Q: Which surface of the target, a bacterial PIN domain-containing protein, does this 63-residue minibinder cover?

The target is MNILLDTHVFIWSTGNPQRLSQKVTDLLTDTSNTWMLSIASVWEMQIKLQLGKLNLNSKLPDLIENQQRVNNLQILPVELTHIYALNNLPSHHKDPFDRLLIVQAIVEQIQLASIDEIFDNYPIQRLW

The starting binder is SMTRKEIRERIAFLENMVEELKQRMAELKAMGASERNVLRYQFLGNIVRIVDEVIRELKAMLQ

Predicted starting complex, target first:
Amino acid sequence: MNILLDTHVFIWSTGNPQRLSQKVTDLLTDTSNTWMLSIASVWEMQIKLQLGKLNLNSKLPDLIENQQRVNNLQILPVELTHIYALNNLPSHHKDPFDRLLIVQAIVEQIQLASIDEIFDNYPIQRLW
Amino acid sequence: SMTRKEIRERIAFLENMVEELKQRMAELKAMGASERNVLRYQFLGNIVRIVDEVIRELKAMLQ
């Protein structure tokens, strides 16, 4: 199955796997599943790195390329259909990165791996 | 701060995670030596190393 990772799950899966649930760990280590990461989440990480609010064990491009090679990580682009879907999204959450991730999960019909229970307020299936 | 009970429960959870990861690694080894299988084996091995270090730190808190 395709599994959309939020930013935290992606970072933890490479550097702090002890923070993952057993369910997410099992899903991510099953070779039949595909890891998906939004380009918006990559942009969020780049911003946080430049602000000094995120530390990674390797440079972001190397981390992404390695996960593409090792775990078949697919980068989910942002499309206009995702942007326009924001008009229909209830205002439970204000973080623009999270709101975009939610609409991508809805439009692309992908399950979202996240610890954050606020995502349960939307018509998506949260994996944790 | 964690109680001693919470620490022991966390250790048990992580030890089970390591056991399952090692089983996945054994399955990868049995599938044969493709480049991707070797890289995935190494990736899971690194994950086990990280989790084992956390287990050691938690066990030290019980001393």
């Amino acid at each position: 199955m395709n599994i959309l990772l939020d930013t935290h799950v992606f970072i933890w899966s490479t550097g702090n796997p002890q923070r993952l649930s057993q369910k997410v760990t099992d899903l991510l280590t099953d070779t039949s599943n595909t890891w998906m990461l939004s380009i918006a989440s990559v942009w969020e990480m780049q911003i946080k790195l430049q602000l000094g609010k995120l530390n990674l064990n390797s440079k972001l491009p190397d981390l992404i390329e390695n996960q593409q090679r090792v775990n078949n990580l697919q980068i989910l682009p942002v499309e206009l259909t995702h942007i326009y879907a924001l008009n229909n999204l209830p205002s439970h959450h204000k973080d623009p990165f999270d709101r975009l991730l939610i609409v991508q999960a809805i439009v692309e019909q992908i399950q979202l791996a996240s610890i954050d229970e606020i995502f349960d307020n939307y018509p998506i299936q949260r994996l944790w | 701060s964690m109680t001693r009970k919470e620490i022991r429960e966390r250790i048990a959870f992580l030890e089970n995670m390591v056991e399952e990861l090692k089983q996945r690694m054994a399955e990868l080894k049995a599938m044969g030596a493709s480049e991707r299988n070797v890289l995935r084996y190494q990736f899971l091995g690194n994950i086990v190393r990280i989790v084992d270090e956390v287990i050691r730190e938690l066990k030290a808190m019980l001393q």

A: Two binder helices cover a mostly helical stretch from target Pro17 to Thr31, along with Trp35 and the patch from Arg69 to Asn71. These structures and all effects on binding come from computation, with no experiment behind them. Each step mutates the best design so far, called the reference, and is compared with it.

Q: What happens with Met17 to Tyr, Arg24 to Lys and Val54 to Thr in the binder?

A: The original residues rest against target Thr25, Asp30 and Gln18, respectively. The variant ranks far lower. It has no reliable bound model, and the loss cannot be assigned to any one mutation.

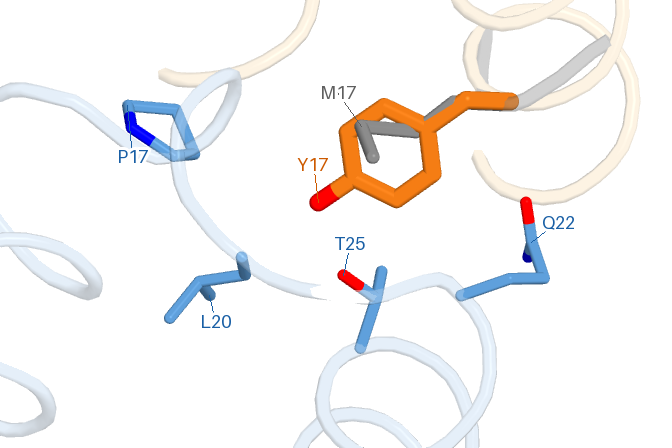
Met17 to Tyr is overlaid on the reference pose near target Pro17, Gln22 and Thr25, with the old side chain gray, the new one orange and target residues blue. Here and below, any dashes link polar atoms that lie close in one sampled model; only those that persist from model to model count as bonds in the text.

Q: What about Arg24 to Lys with Leu39 to Arg?

A: Arg24 touches target Asp30, and Leu39 lies against target Arg69. Predicted binding is greatly reduced, and the binder's placement is uncertain. An arginine at 39 might repel target Arg69, though the lysine could also contribute.

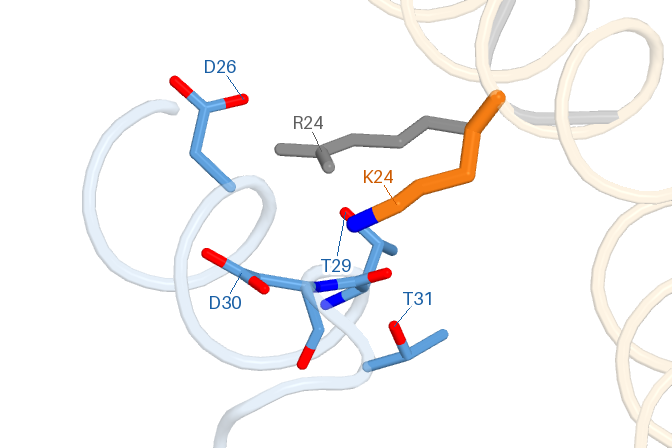
Arg24 to Lys is overlaid on the reference pose near target Asp26, Thr29, Asp30 and Thr31.

Q: And Arg24 to Lys with Val54 to Ser?

A: These positions meet target Asp30 and Gln18. The pair is predicted to diminish binding sharply, leaving no trustworthy complex. Lysine keeps the charge but lacks arginine's broad hydrogen-bonding head, while serine offers less nonpolar surface than valine. Either could matter.

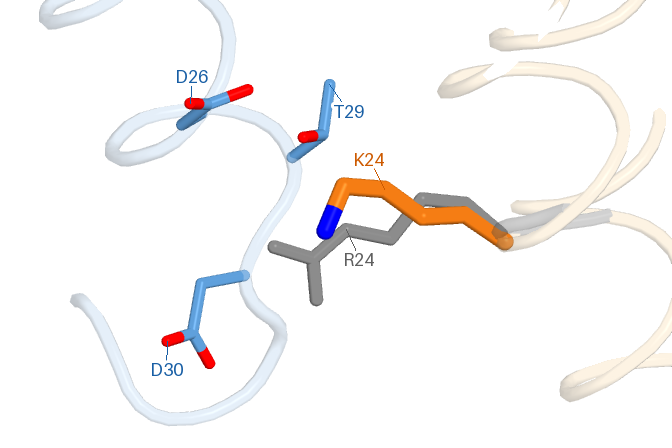
Arg24 to Lys is superimposed on the reference beside target Asp26, Thr29 and Asp30.

Q: How do Met17 to Lys, Arg36 to Glu and Leu44 to Lys fare?

A: Met17 and Leu44 contact target Thr25 and Thr29, and Arg36 hydrogen-bonds to the backbone of target Arg69. This design ranks far lower, without a dependable pose. Burying lysines may be costly, and glutamate cannot donate the hydrogen bond that arginine does.

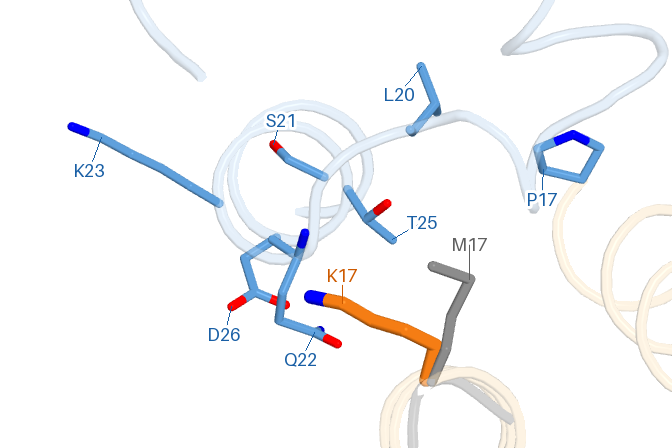
Met17 to Lys is overlaid on the reference pose near target Pro17, Gln22 and Thr25.

Q: What comes of Arg24 to Leu, Arg40 to Tyr and Ile50 to Pro?

A: Arg24 meets target Asp30 and Ile50 meets target Pro17. Arg40 hydrogen-bonds to the target's Asn71 and Thr29 backbone, and touches its Thr31 and Val70. The set is predicted to be strongly deleterious. No clear pose emerges, perhaps because proline disrupts the second helix or the arginine contacts are lost.

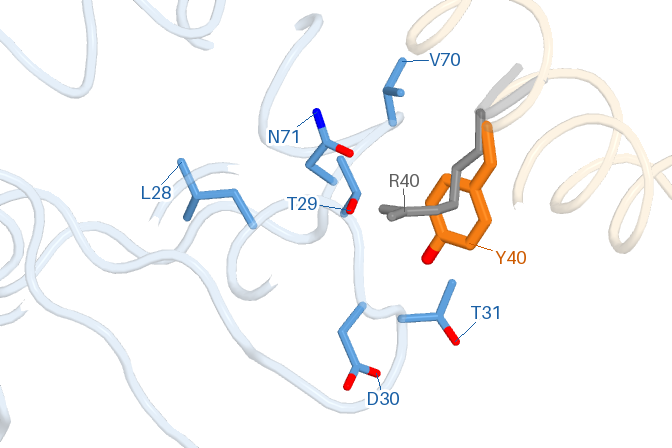
Arg40 to Tyr is superimposed on the reference near target Thr29, Thr31, Val70 and Asn71.

Q: What about Met17 to Lys, Arg36 to Gln and Ile47 to Leu?

A: Their target partners are Thr25, the Arg69 backbone and Pro17, respectively. Predicted binding is greatly reduced, and the model is too uncertain to show why.

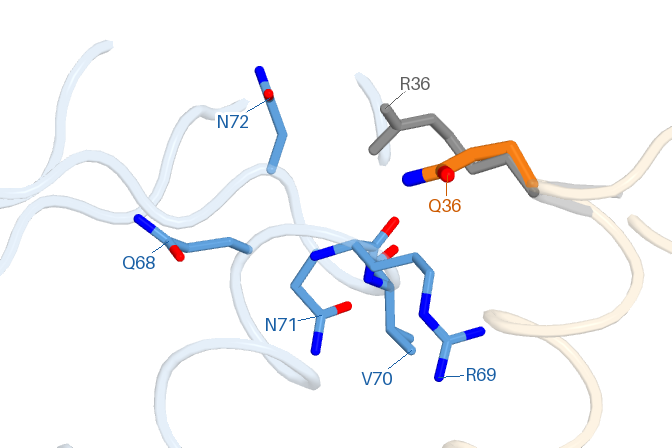
Arg36 to Gln is overlaid on the reference pose beside target Arg69 and Val70.

Q: And Arg36 to Gln alone?

A: Arg36 bonds to the backbone of target Arg69. The mutation is predicted to boost binding, and this variant becomes the reference. Gln36 bonds to the backbone of both target Arg69 and Val70, and a neutral donor may sit more comfortably near the positive Arg69. The previous step's loss therefore seems to involve Lys17 or Leu47.

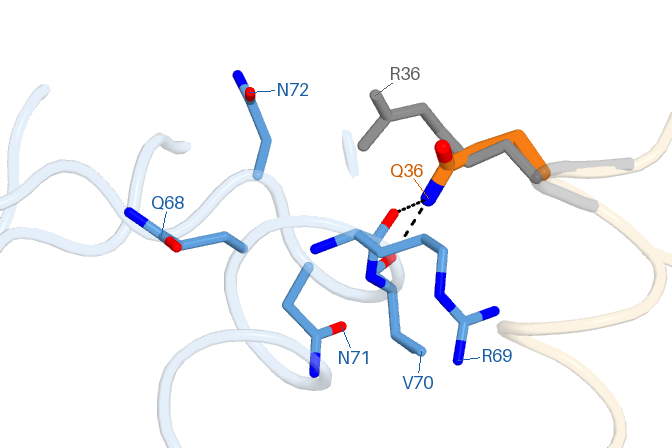
Arg36 to Gln is shown beside target Arg69, Val70 and Asn71.

Q: On that background, what do Arg24 to Lys and Val54 to Thr do?

A: Arg24 now lies against target Thr29 and Asp30, and Val54 against target Gln18. The variant ranks far lower and cannot be placed reliably. Lys24 recurs in large losses, which casts suspicion on it, but it has not appeared alone.

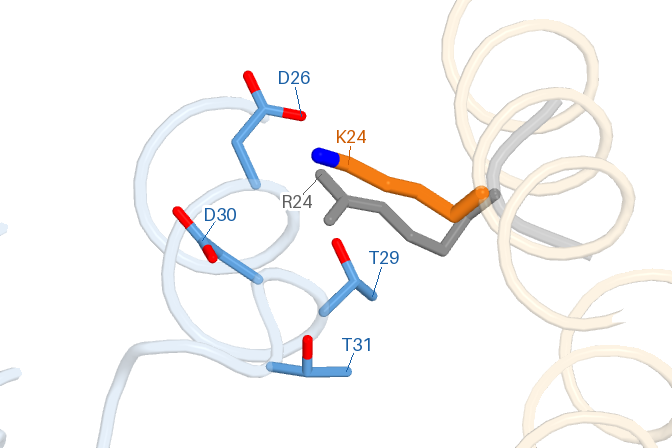
Arg24 to Lys is shown near target Asp26, Thr29, Asp30 and Thr31.

Q: How about Phe13 to Leu with Met17 to Tyr?

A: Phe13 covers target Ser21 and Gln22, and Met17 touches target Thr25. Together the mutations are predicted to diminish binding greatly. With no credible pose, the loss of a flat ring at 13 and crowding at 17 are only possible explanations.

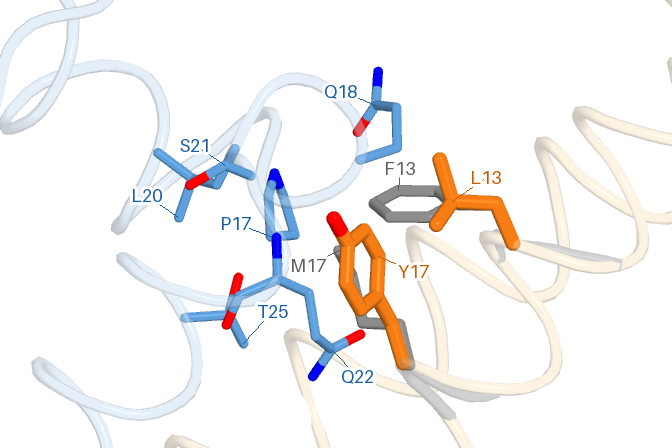
Phe13 to Leu and Met17 to Tyr are overlaid on the reference pose near target Ser21, Gln22 and Thr25.

Q: What follows from Phe13 to Tyr, Ala26 to Glu and Phe43 to Tyr?

A: Phe13 sits on target Ser21 and Gln22, Ala26 has no stable contact, and Phe43 nestles against target Trp35, Val70 and Asn71. Predicted binding is improved, and all three mutations enter the reference. Tyr13 hydrogen-bonds to the target backbone at Leu20 and Gln22, while Glu26 remains without a steady partner. Tyr43 keeps the ring's contacts and bonds to the backbone of target Ser13. The new hydroxyls may outweigh the loss of Met17's packing against target Thr25 and Arg40's against target Val70, but no single mutation can take the credit.

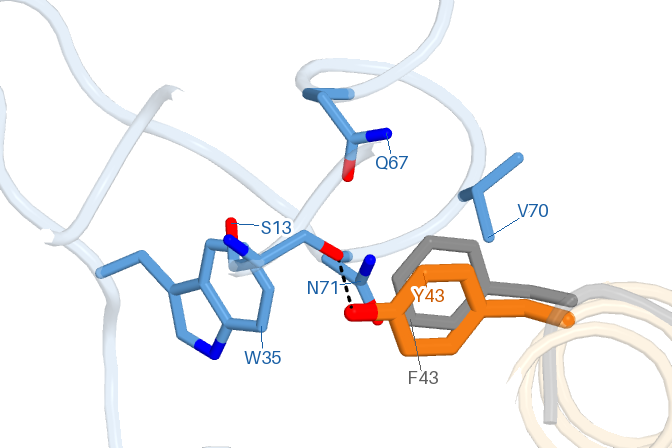
Phe43 to Tyr is shown among target Ser13, Trp35, Val70 and Asn71.

Q: What about Tyr13 to Phe with Glu20 to Arg?

A: Tyr13 has those backbone bonds, and Glu20 touches target Gln22. This design ranks far higher and becomes the reference. Phe13 returns to target Ser21 and Gln22. Arg20 keeps the Gln22 contact and forms a salt bridge with target Asp26, while binder Arg24 gains hydrogen bonds to the target's Thr29 and Asp26 backbone. Turning repulsion into attraction near Asp26 is a plausible cause, although the two mutations are not separated.

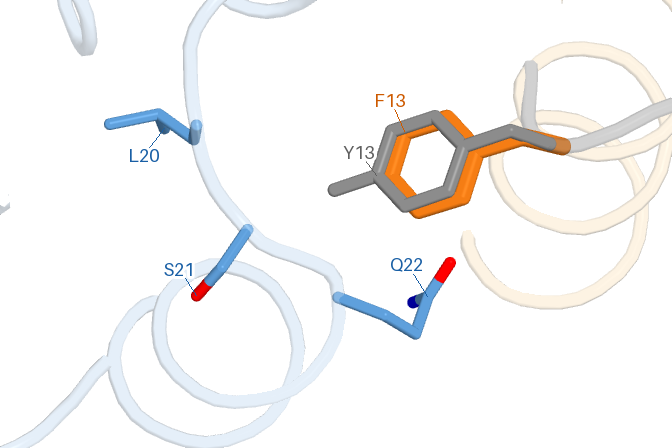
Tyr13 to Phe is shown beside target Leu20, Ser21 and Gln22.

Q: What does Met17 to Thr do?

A: Met17 now only grazes target Pro17, Gln18, Leu20, Gln22 and Thr25. The mutation is predicted to be deleterious. Thr17 just reaches Thr25, binder Phe13 loses its contact with target Ser21, and binder Leu21 loses target Thr25. Methionine's long, flexible, nonpolar chain may fill this space in a way that supports its neighbours.

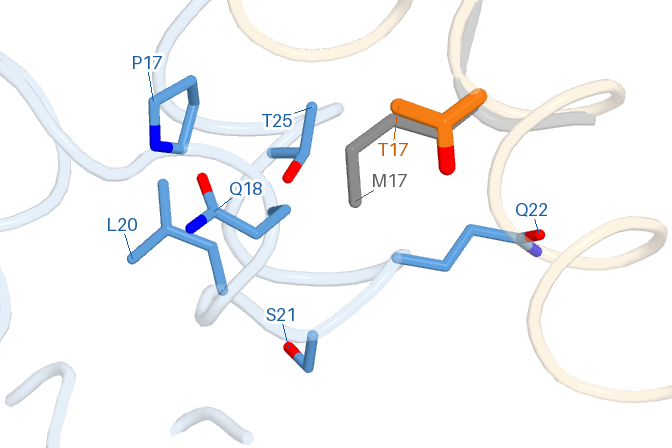
Met17 to Thr is shown near target Pro17, Gln18, Gln22 and Thr25.

Q: And Leu14 to Ile?

A: Leu14 leans on target Gln18. Predicted binding is reduced. Ile14 keeps that contact, and binder Met17 settles against target Pro17 and Gln18, but binder Leu21 loses target Thr25. Branching nearer the backbone may shift how the first helix sits.

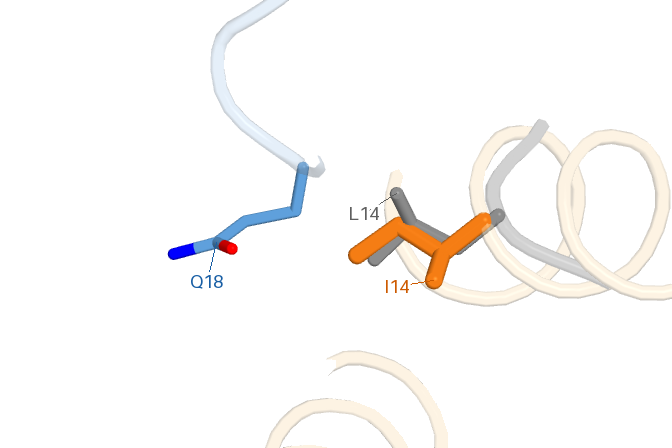
Leu14 to Ile is shown beside target Gln18.

Q: How do Met17 to Phe, Leu28 to Lys and Glu35 to Asn fare?

A: Met17 has its light contacts, Leu28 brushes target Thr31, and Glu35 forms a salt bridge with target Arg69. The variant ranks far lower, with no reliable complex. A rigid ring at 17 or the removal of the charge at 35 could be responsible.

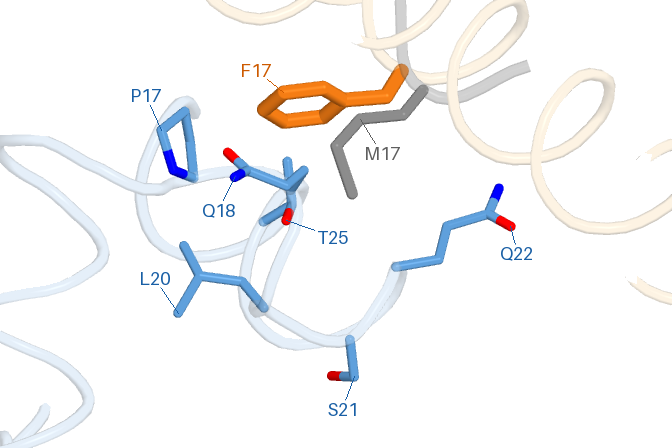
Met17 to Phe is shown near target Pro17, Leu20, Gln22 and Thr25.

Q: What about Arg10 to Gln, Asn16 to Lys and Ile47 to Leu?

A: Arg10 bonds to the backbone of target Gln18, Asn16 skims target Gln22, and Ile47 rests on target Pro17. The combination is predicted to be neutral, so the reference stays. Gln10 and Lys16 make only faint contact, Leu47 still covers Pro17, and binder Leu21 loses target Thr25. The Arg10 bond seems dispensable, unless opposing effects cancel.

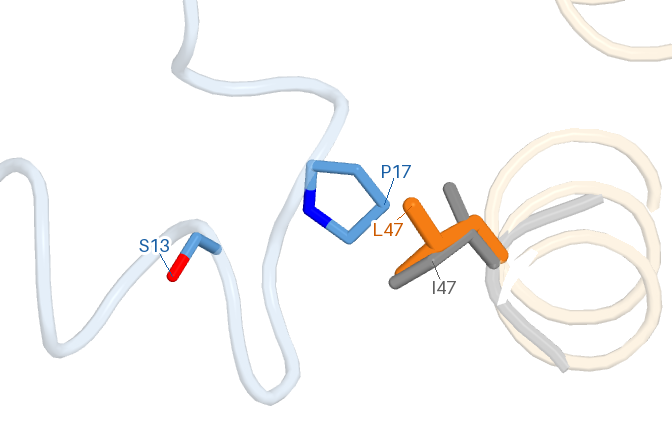
Ile47 to Leu is shown beside target Ser13 and Pro17.

Q: What happens with Arg20 to His?

A: Arg20 lies against target Gln22 and pairs with target Asp26. Predicted binding is essentially unchanged, and the reference keeps arginine. His20 still lies against Gln22 and hydrogen-bonds to both residues, while the backbone of binder Met17 gains a bond to Gln22. These bonds may make up for the salt bridge.

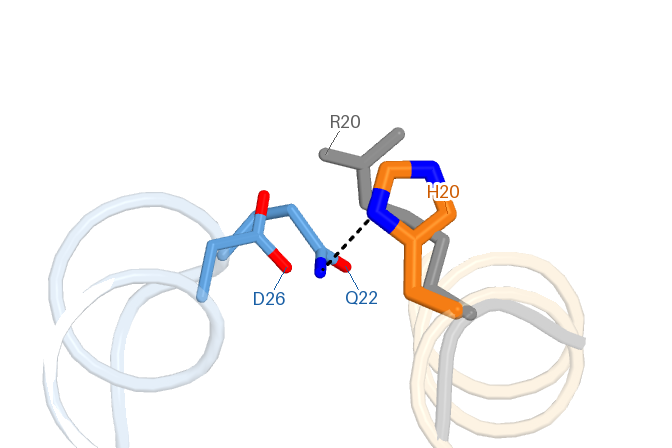
Arg20 to His is shown with target Gln22 and Asp26.

Q: What comes of Glu35 to Gln, Arg40 to Thr and Tyr43 to Arg?

A: Glu35 pairs with target Arg69. Arg40 touches target Val70 and bonds to the target's Asn71 and its backbone at Leu28 and Thr29. Tyr43 bonds to the target's Ser13 backbone and contacts its Trp35, Val70 and Asn71. Predicted binding is greatly reduced. No convincing pose remains, possibly because the second helix loses several anchors at once.

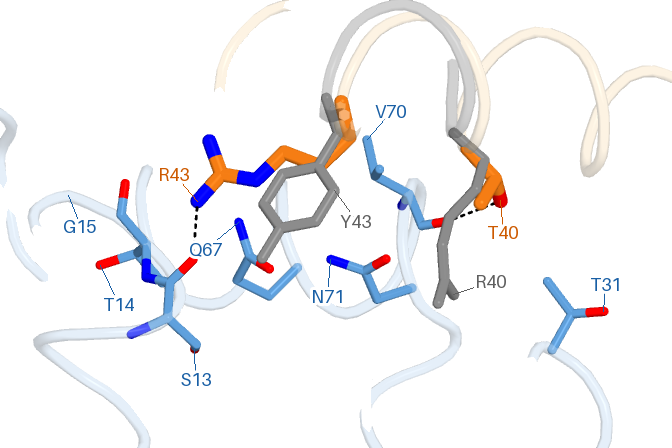
Tyr43 to Arg and Arg40 to Thr are shown near target Ser13, Thr31, Val70 and Asn71.

Q: And Arg20 to Ala with Tyr43 to His?

A: Arg20 engages target Gln22 and Asp26, while Tyr43 has the contacts just described. The pair is predicted to be strongly deleterious. Ala20 hardly reaches its partners, and His43 retains only target Val70. Binder Arg24 trades its hydrogen bonds for one to the backbone of target Thr29, Ile50 loses target Gly15, and Val51 gains target Gln18. The smaller side chains probably loosen both patches, in unknown proportions.

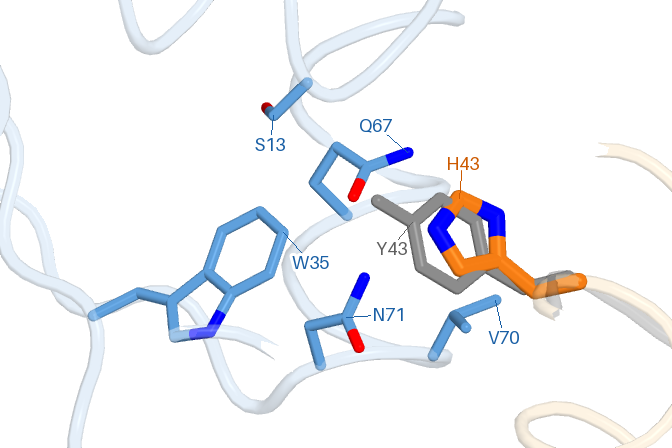
Tyr43 to His is shown among target Ser13, Trp35, Val70 and Asn71.

Q: Which design ranks highest overall?

A: The one carrying Glu20 to Arg, Ala26 to Glu, Arg36 to Gln and Phe43 to Tyr. It ranks far higher than the start, and its interface is modelled with confidence.

Its sequence is SMTRKEIRERIAFLENMVERLKQRMEELKAMGASEQNVLRYQYLGNIVRIVDEVIRELKAMLQ

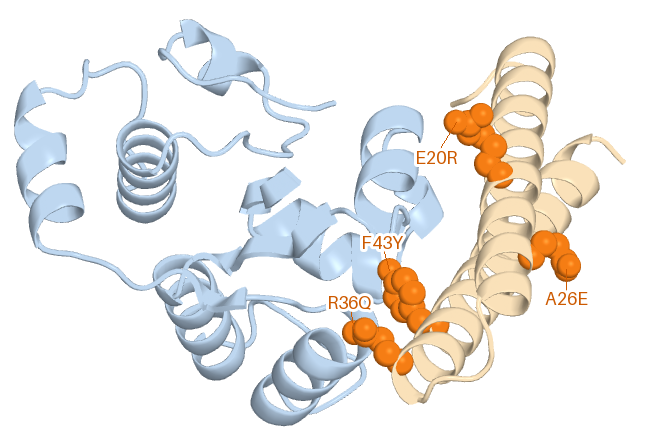
The final complex shows the target in pale blue and the binder in pale orange, with side chains that differ from the start as orange spheres.

Q: What does this target want from a binder?

A: On the first helix, the predictions favor Phe13, Leu14 and a flexible, nonpolar Met17, with arginine or histidine at 20 facing target Asp26 and Arg24 bonding beside it. On the second, they favor an acidic residue at 35 for target Arg69, a neutral donor at 36, Arg40 for the target backbone, and tyrosine at 43 to span target Ser13 and Trp35. Aliphatic side chains at 44, 47, 50, 51 and 54 cover target Thr29, Pro17 and Gln18.

They disfavor threonine at 17 and isoleucine at 14. Lysine at 24, a ring or charge at 17, polar residues at 54 and proline within a helix also look best avoided, though that evidence comes only from combined mutations.